# Redesigning a minibinder for a DUF2442 domain-containing protein

The target is a DUF2442 domain-containing protein from Gammaproteobacteria.

Target sequence: MNTPIDLKLDGKTVARITACSYETPWATGKVEFEDQSLFKKLIAVTSMSSFDLEMDELGLEDDEEERIWNSKLGELGISWDDLKLDHDGRWAISPADSDSQPIFSPRFYESGFMDWRQ

Starting binder: NVSNLRIRLKFRVEEEDGGRLFVRITAHAYDPSGRLVYAEVPQYTLPNKDAIPDLARRVAAETRERAAAAQ

Folding the sequences together gives this model.
Amino acid sequence: MNTPIDLKLDGKTVARITACSYETPWATGKVEFEDQSLFKKLIAVTSMSSFDLEMDELGLEDDEEERIWNSKLGELGISWDDLKLDHDGRWAISPADSDSQPIFSPRFYESGFMDWRQ
Amino acid sequence: NVSNLRIRLKFRVEEEDGGRLFVRITAHAYDPSGRLVYAEVPQYTLPNKDAIPDLARRVAAETRERAAAAQ
């Protein structure tokens, strides 16, 4: 049985990843967090990114866009500080018998899966 | 070849204590027909606003590369 891959935030293991698959430029895996509160927050941050991409295509006036954007943060229960959780440079994986390797743009889903770029 | 992709970036900026900037970018890549082929929301910390032009150029290039890899 293969050892799960460690997922690290700021150098600290926060979850384990199994069942990895790759479809360039994305990797996907099943992720298990001990801290469910952190996992739920990361799902919300991912949802905000999806919303950002969708909203940007609407071409709204700047003031209306900012109001809706800030309202969405409130709806998701997150802040600007929480958005920093998916900041590039904070995330790494540590496969068995290997040094930590940085990963980018991690995205977390209620399904218990995540994807990321290597 | 990625030369025919159109890249669109939108910046959101929050000033942190000490004058550094937290920058969140929605990055879209479109093919010549206008179809969205790649999207990402990368985030960065910059020392000040003077660093924004170089960041924009870097992110556009990286988005173009990733969009090509996704096709």
């Amino acid at each position: 049985m293969n050892t799960p891959i460690d997922l690290k935030l700021d150098g600290k293991t926060v979850a384990r990843i199994t069942a990895c698959s790759y479809e360039t430029p994305w990797a996907t895996g099943k992720v298990e967090f001990e801290d469910q509160s952190l996992f739920k927050k990361l799902i919300a941050v991912t949802s905000m990114s999806s919303f950002d991409l969708e909203m940007d295509e609407l071409g709204l006036e700047d003031d209306e866009e900012e109001r809706i954007w800030n309202s969405k943060l409130g709806e998701l229960g997150i802040s600007w500080d929480d958005l920093k959780l998916d900041h590039d440079g904070r995330w790494a994986i540590s496969p068995a018998d290997s040094d930590s390797q940085p990963i980018f743009s991690p995205r977390f889903y209620e399904s218990g899966f995540m994807d990321w770029r290597q | 070849n990625v030369s025919n992709l159109r890249i669109r970036l939108k910046f959101r900026v929050e000033e942190e204590d000490g004058g550094r900037l937290f920058v969140r970018i929605t990055a879209h890549a479109y093919d010549p027909s206008g179809r969205l082929v790649y999207a990402e929301v990368p985030q960065y910390t910059l020392p000040n606003k003077d660093a924004i032009p170089d960041l924009a150029r870097r992110v556009a290039a990286e988005t173009r590369e990733r969009a090509a890899a996704a096709q």

Every structure and outcome here is a computer prediction, not a laboratory measurement.

## Arg117 and the acidic helices

The first design puts threonine in place of binder Val13, which grazes target Trp80, and lysine in place of Arg66, which rests against target Arg117. Predicted affinity falls, so the starting binder remains the running best. Lys66 hardly reaches Arg117, and binder Glu40 loses packing there, suggesting that the arginine pairing helps despite its like charges.

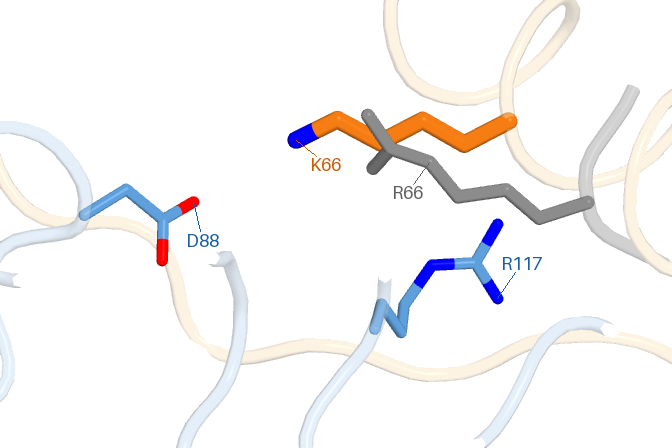
Lysine in place of Arg66 near target Asp88 and Arg117, with the old side chain gray, the new orange and target residues blue. These views use one predicted model apiece and draw its polar contacts as dashes; the text goes by what most predictions agree on, which may be fewer bonds.

Next comes glutamate in place of Ala39, which touches target Leu53. This variant looks like a far worse binder in the model, which cannot place it reliably. Charge beside a leucine may be costly, at least among these binder neighbors.

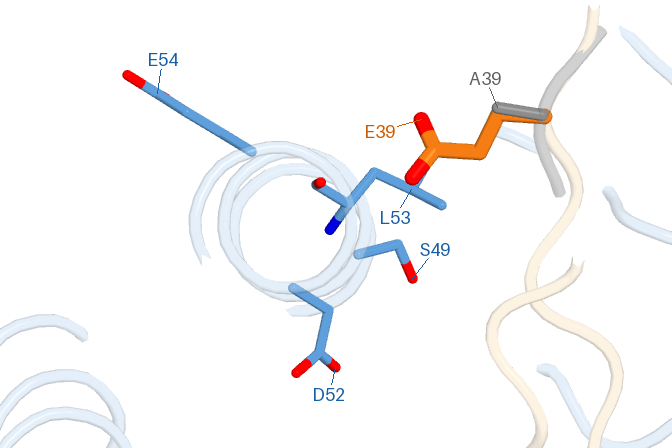
Glutamate in place of Ala39, overlaid on the earlier pose near target Asp52 and Leu53.

Leucine goes in place of Arg12, which forms salt bridges with target Asp52, Glu65 and Glu66, and serine in place of Thr45, which hydrogen-bonds to target His87. Computed binding is far weaker, with no dependable pose. Leucine cannot pair with acids, a plausible cause, though serine may contribute.

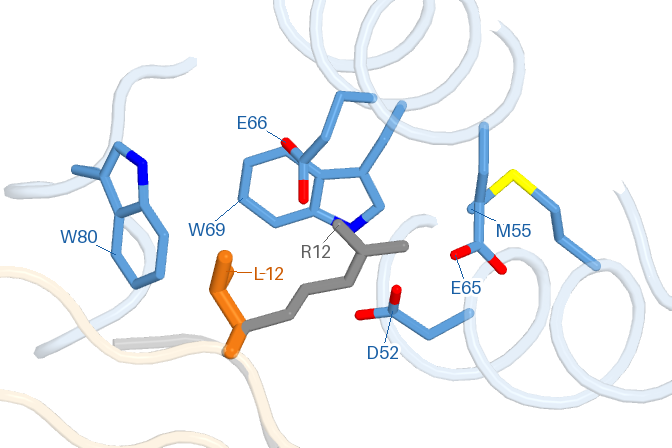
Leucine in place of Arg12, overlaid on the earlier pose near target Asp52, Glu65 and Glu66.

Another design has arginine in place of Lys10, glutamine in place of Glu14, tryptophan in place of Phe22 and aspartate in place of Arg66. Lys10 pairs with target Glu65, Glu14 and Phe22 touch target Trp80, and Arg66 meets target Arg117. The modelled grip is looser. Arg10 and Asp66 add salt bridges, but binder Glu40 loses packing and Thr45 a hydrogen bond, perhaps outweighing them.

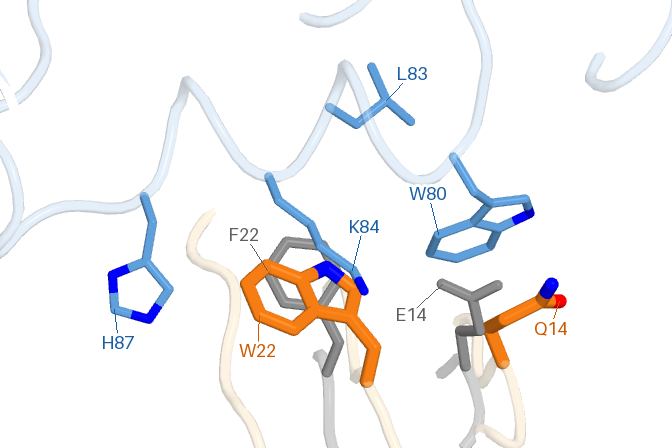
Tryptophan in place of Phe22 and glutamine in place of Glu14, near target Trp80, Lys84 and His87.

Now take glutamate in place of Lys10, aspartate in place of Glu14, alanine in place of Thr26 and tryptophan in place of Tyr30. On the target, the old residues respectively meet Glu65, Trp80, Asp52 and, faintly, Glu57. This binder is expected to underperform the running best badly, and its placement is uncertain. Glu10 may repel the acids that lysine faced.

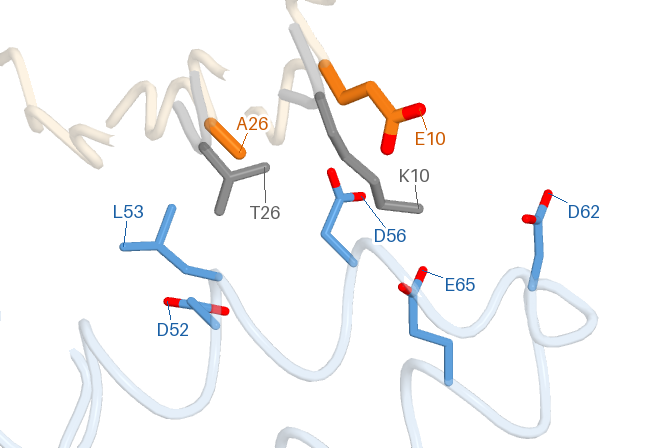
Glutamate in place of Lys10 and alanine in place of Thr26, overlaid on the earlier pose near target Asp52, Asp56 and Glu65.

## Around Asp52, Leu53 and Asp56

Proline goes in place of Thr26, a loop residue lying against target Asp52, Leu53 and Asp56. This raises predicted affinity and becomes the running best. Pro26 touches only Asp52, while binder Arg8 gains packing on Asp56 and Arg24 bonds to the backbone of target Leu83. Proline restricts the backbone, which may position nearby strands more favorably.

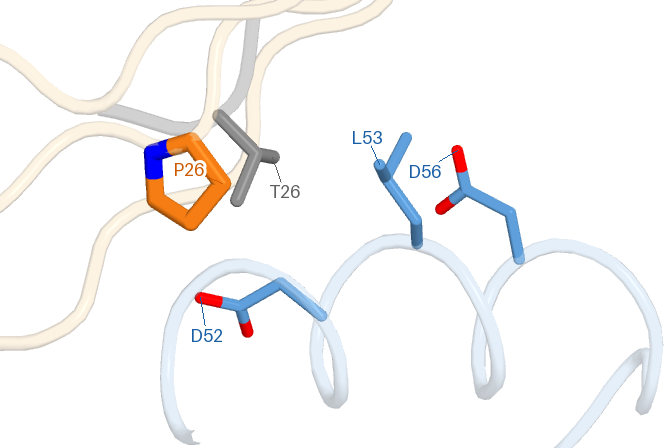
Proline in place of Thr26, near target Asp52, Leu53 and Asp56.

Methionine goes in place of both His28, which hydrogen-bonds to target Asp56, and Glu40, which bonds to target Ser105 and Arg117. The prediction shows a far worse binder. Met28 offers only packing, and Met40 merely brushes target Leu53, so lost polar bonds are the likely cost.

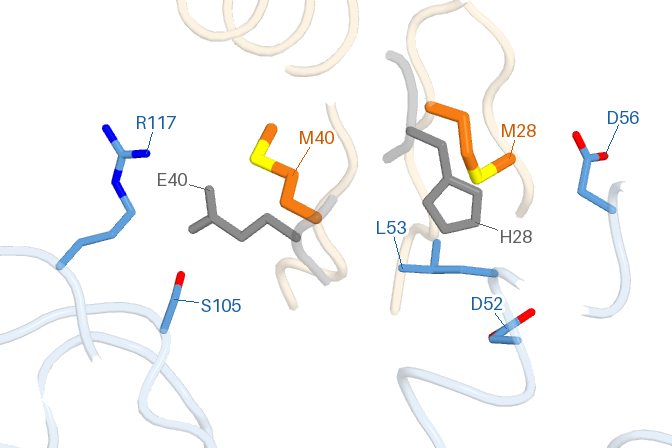
Methionine in place of His28 and Glu40, near target Asp56, Ser105 and Arg117.

The next design combines lysine in place of His28, glutamate in place of Ala39, proline in place of Gln43 and phenylalanine in place of Tyr44. His28 and Ala39 touch target Leu53, Gln43 bonds to target Leu83 and Asp86, and Tyr44 has no lasting partner. Computed binding is tighter, and all four mutations carry forward. Lys28 forms salt bridges with target Asp56 and Glu57, and Pro43 rests on target His87. Glu39, harmful alone earlier, now sits against Leu53. The new bridges may compensate, but no mutation can take sole credit.

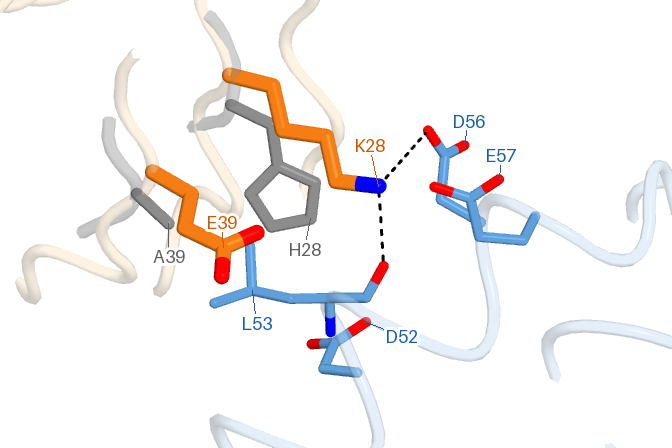
Lysine in place of His28 and glutamate in place of Ala39, near target Leu53, Asp56 and Glu57.

## The target's tryptophans and their surroundings

Methionine goes in place of Arg12 and Glu40, asparagine in place of Glu14 and valine in place of Pro43. The old residues meet target Glu65, Arg117, Trp80 and His87, respectively. The predicted grip is far looser, with no trustworthy pose. Removing the salt bridges of Arg12 and Glu40 probably contributes.

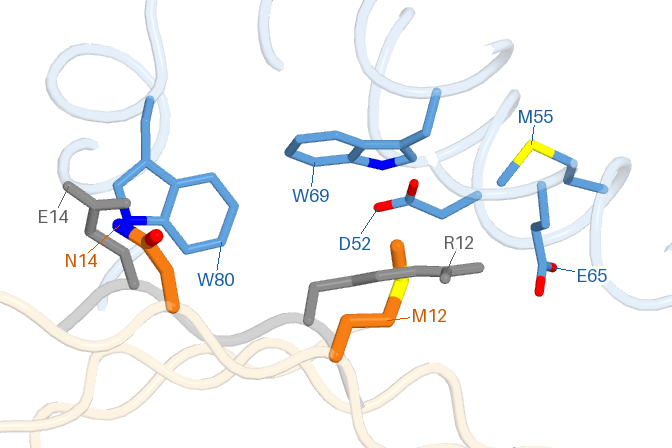
Methionine in place of Arg12 and asparagine in place of Glu14, near target Asp52, Glu65 and Trp80.

Consider tyrosine in place of Arg12 and Arg24, arginine in place of Glu14 and lysine in place of Val41. The first three originals touch target Trp80, while Val41 touches target Ser49 and Leu53. This binder is expected to trail the running best by far, and its position is unresolved. Tyrosine can pack against tryptophan but cannot replace either arginine's charge, which may be the problem.

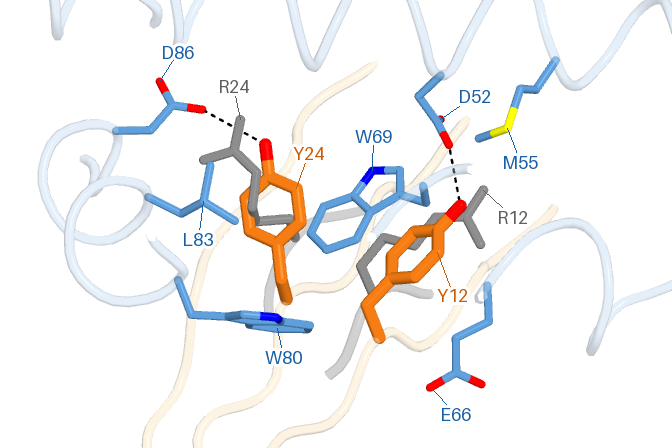
Tyrosine in place of Arg12 and Arg24, near target Asp52, Trp80 and Asp86.

Valine goes in place of Tyr38, which lies against target Pro25 and Trp26, and phenylalanine in place of Glu39, beside target Leu53. Predicted affinity drops sharply, leaving no reliable pose. Valine may be too short to cover Trp26, or phenylalanine too bulky for its site.

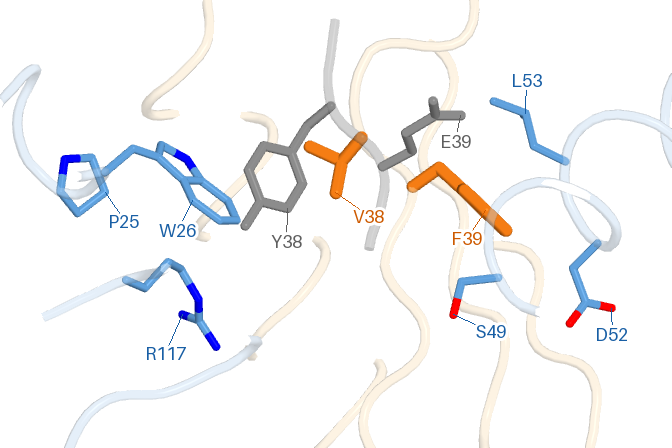
Valine in place of Tyr38 and phenylalanine in place of Glu39, near target Pro25, Trp26 and Leu53.

Next is isoleucine in place of Pro26, on target Asp52, with alanine in place of Glu39, on target Leu53. The modelled variant looks like a worse binder. Both contacts persist, but binder Arg24 loses its bonds to target Leu83 and Asp86, suggesting that the effect travels across the sheet.

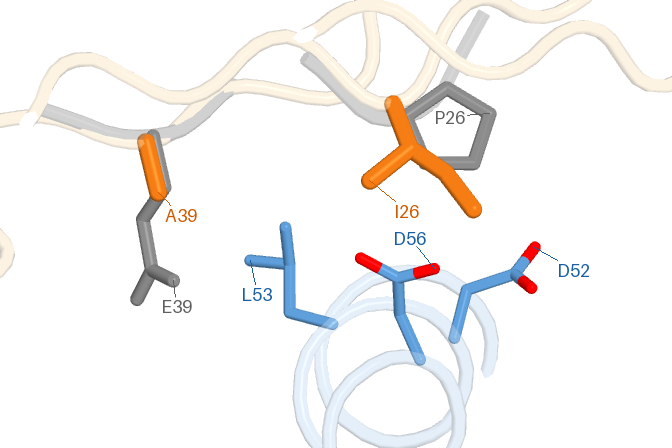
Isoleucine in place of Pro26 and alanine in place of Glu39, near target Asp52 and Leu53.

## Ser49, Leu83 and Asp86

Tyrosine in place of Arg24 now appears alone. This arginine hydrogen-bonds to target Ser49 and the Leu83 backbone, and pairs with target Asp86. Computed binding is far weaker, without a settled pose. An aromatic ring apparently cannot substitute for that network.

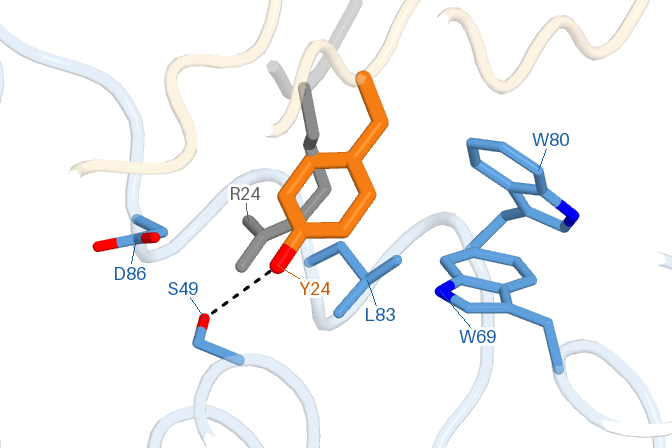
Tyrosine in place of Arg24, near target Ser49, Leu83 and Asp86.

Another design puts valine in place of the same Arg24. The predicted grip is far looser, and the pose again uncertain. With both large and small neutral replacements faring poorly, the site probably needs arginine's charge and hydrogen-bonding reach.

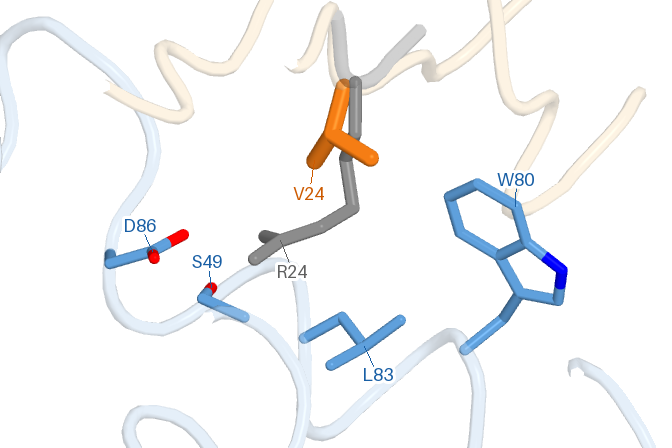
Valine in place of Arg24, overlaid on the earlier pose near target Ser49, Leu83 and Asp86.

## Trp80, Asp52 and Thr24

Lysine goes in place of Arg8 and Arg12, histidine in place of Glu39 and leucine in place of Ala69. Arg8 pairs with target Asp56, and Arg12 with target Asp52 and Glu65; Glu39 touches target Leu53, and Ala69 skims target Thr24. This binder is expected to underperform the running best. His39 and Leu69 add contacts, but Lys12 lacks the Asp52 bridge, perhaps because lysine's smaller tip spans separate acids less easily.

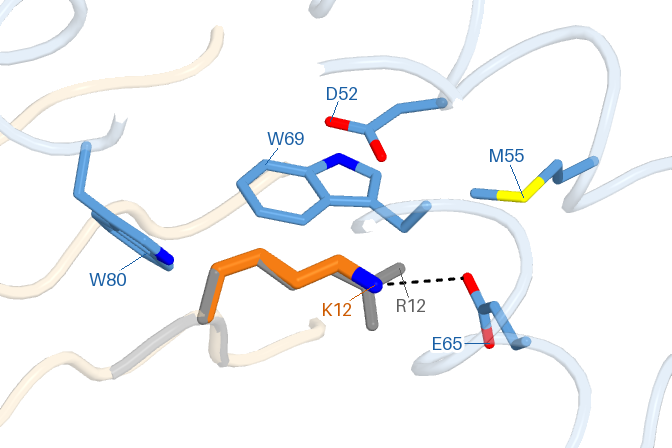
Lysine in place of Arg12, near target Asp52, Glu65, Trp69 and Trp80.

Leucine goes in place of Phe11, which has no stable target contact, and lysine in place of Glu14, on target Trp80. Together they raise predicted affinity, giving a new running best. Leu11 stays out of contact and Lys14 still touches Trp80, while binder Phe22 gains packing on target Trp80, Leu83 and His87. Lysine may better suit this acidic surface, but it forms no salt bridge, and the mutations' effects cannot be separated.

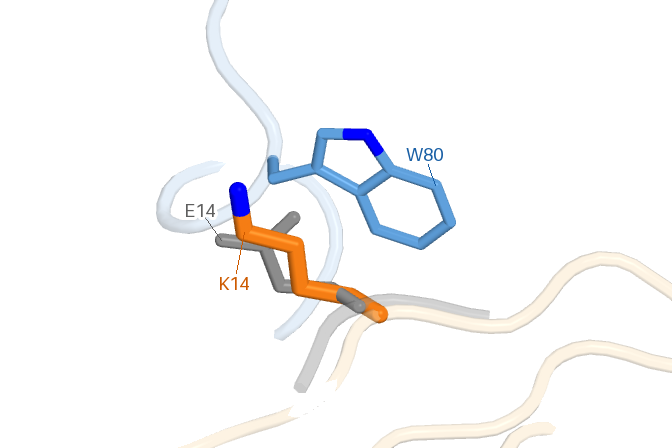
Lysine in place of Glu14, beside target Trp80.

Now comes valine in place of Pro26, on target Asp52, and glutamine in place of Arg66, on target Arg117. The variant looks far worse in the prediction. Both contacts survive and Val26 adds target Asp56, yet binder Arg24 loses its bonds to target Leu83 and Asp86. The isoleucine design shares that loss, suggesting that proline helps position Arg24.

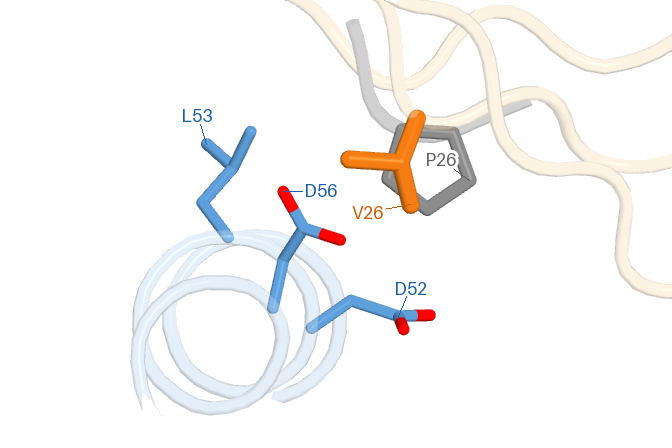
Valine in place of Pro26, near target Asp52, Leu53 and Asp56.

Glutamine goes in place of Lys14, leucine in place of Ala27 and Ala69, and serine in place of Ala70. Lys14 touches target Trp80, Ala27 grazes target Leu53, and the other alanines skim target Thr24. The modelled grip is looser. Gln14 keeps Trp80 and Leu69 settles against Thr24, but binder Glu39 loses a backbone hydrogen bond to target Arg107. These small shifts do not clearly explain the result.

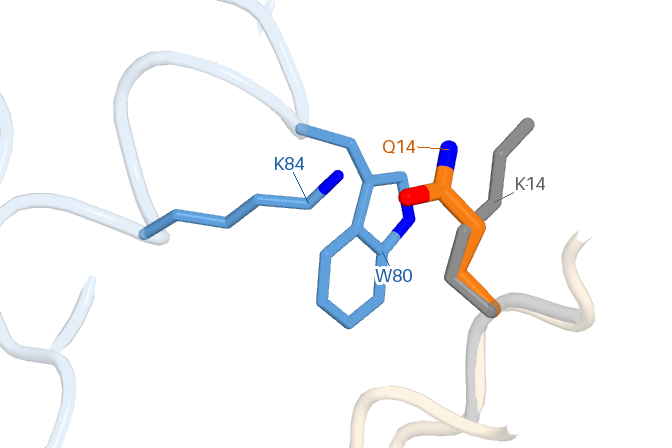
Glutamine in place of Lys14, near target Trp80 and Lys84.

## The whole interface

The best design carries Leu11, Lys14, Pro26, Lys28, Glu39, Pro43 and Phe44. It has a confidently modelled interface and is predicted to bind far better than the start.

Final binder: NVSNLRIRLKLRVKEEDGGRLFVRIPAKAYDPSGRLVYEEVPPFTLPNKDAIPDLARRVAAETRERAAAAQ

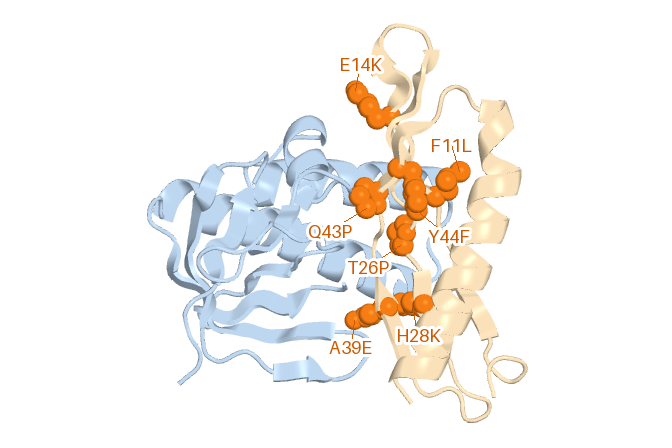
The final complex, with the target pale blue, the binder pale orange and mutated side chains as orange spheres.

The predictions favor long, positive binder side chains facing the target's acids: Arg8 at Asp56, Lys10 at Glu65, Arg12 at Asp52 and Glu65, Lys28 at Asp56 and Glu57, and Arg24 at Asp86. Single mutations directly support Arg24 and a rigid Pro26; the other preferences rest on contacts and combined mutations.

They also favor acidic Glu40 at target Ser105 and Arg117, with Arg66 alongside, and aromatic packing from Phe22 on target Trp80 and Tyr38 on target Trp26. They argue against neutral replacements for Arg12, Arg24 or Glu40, against branched side chains in place of Pro26, and against introducing Glu39 alone. Extra contacts tend not to improve predicted binding when existing polar bonds are lost in exchange.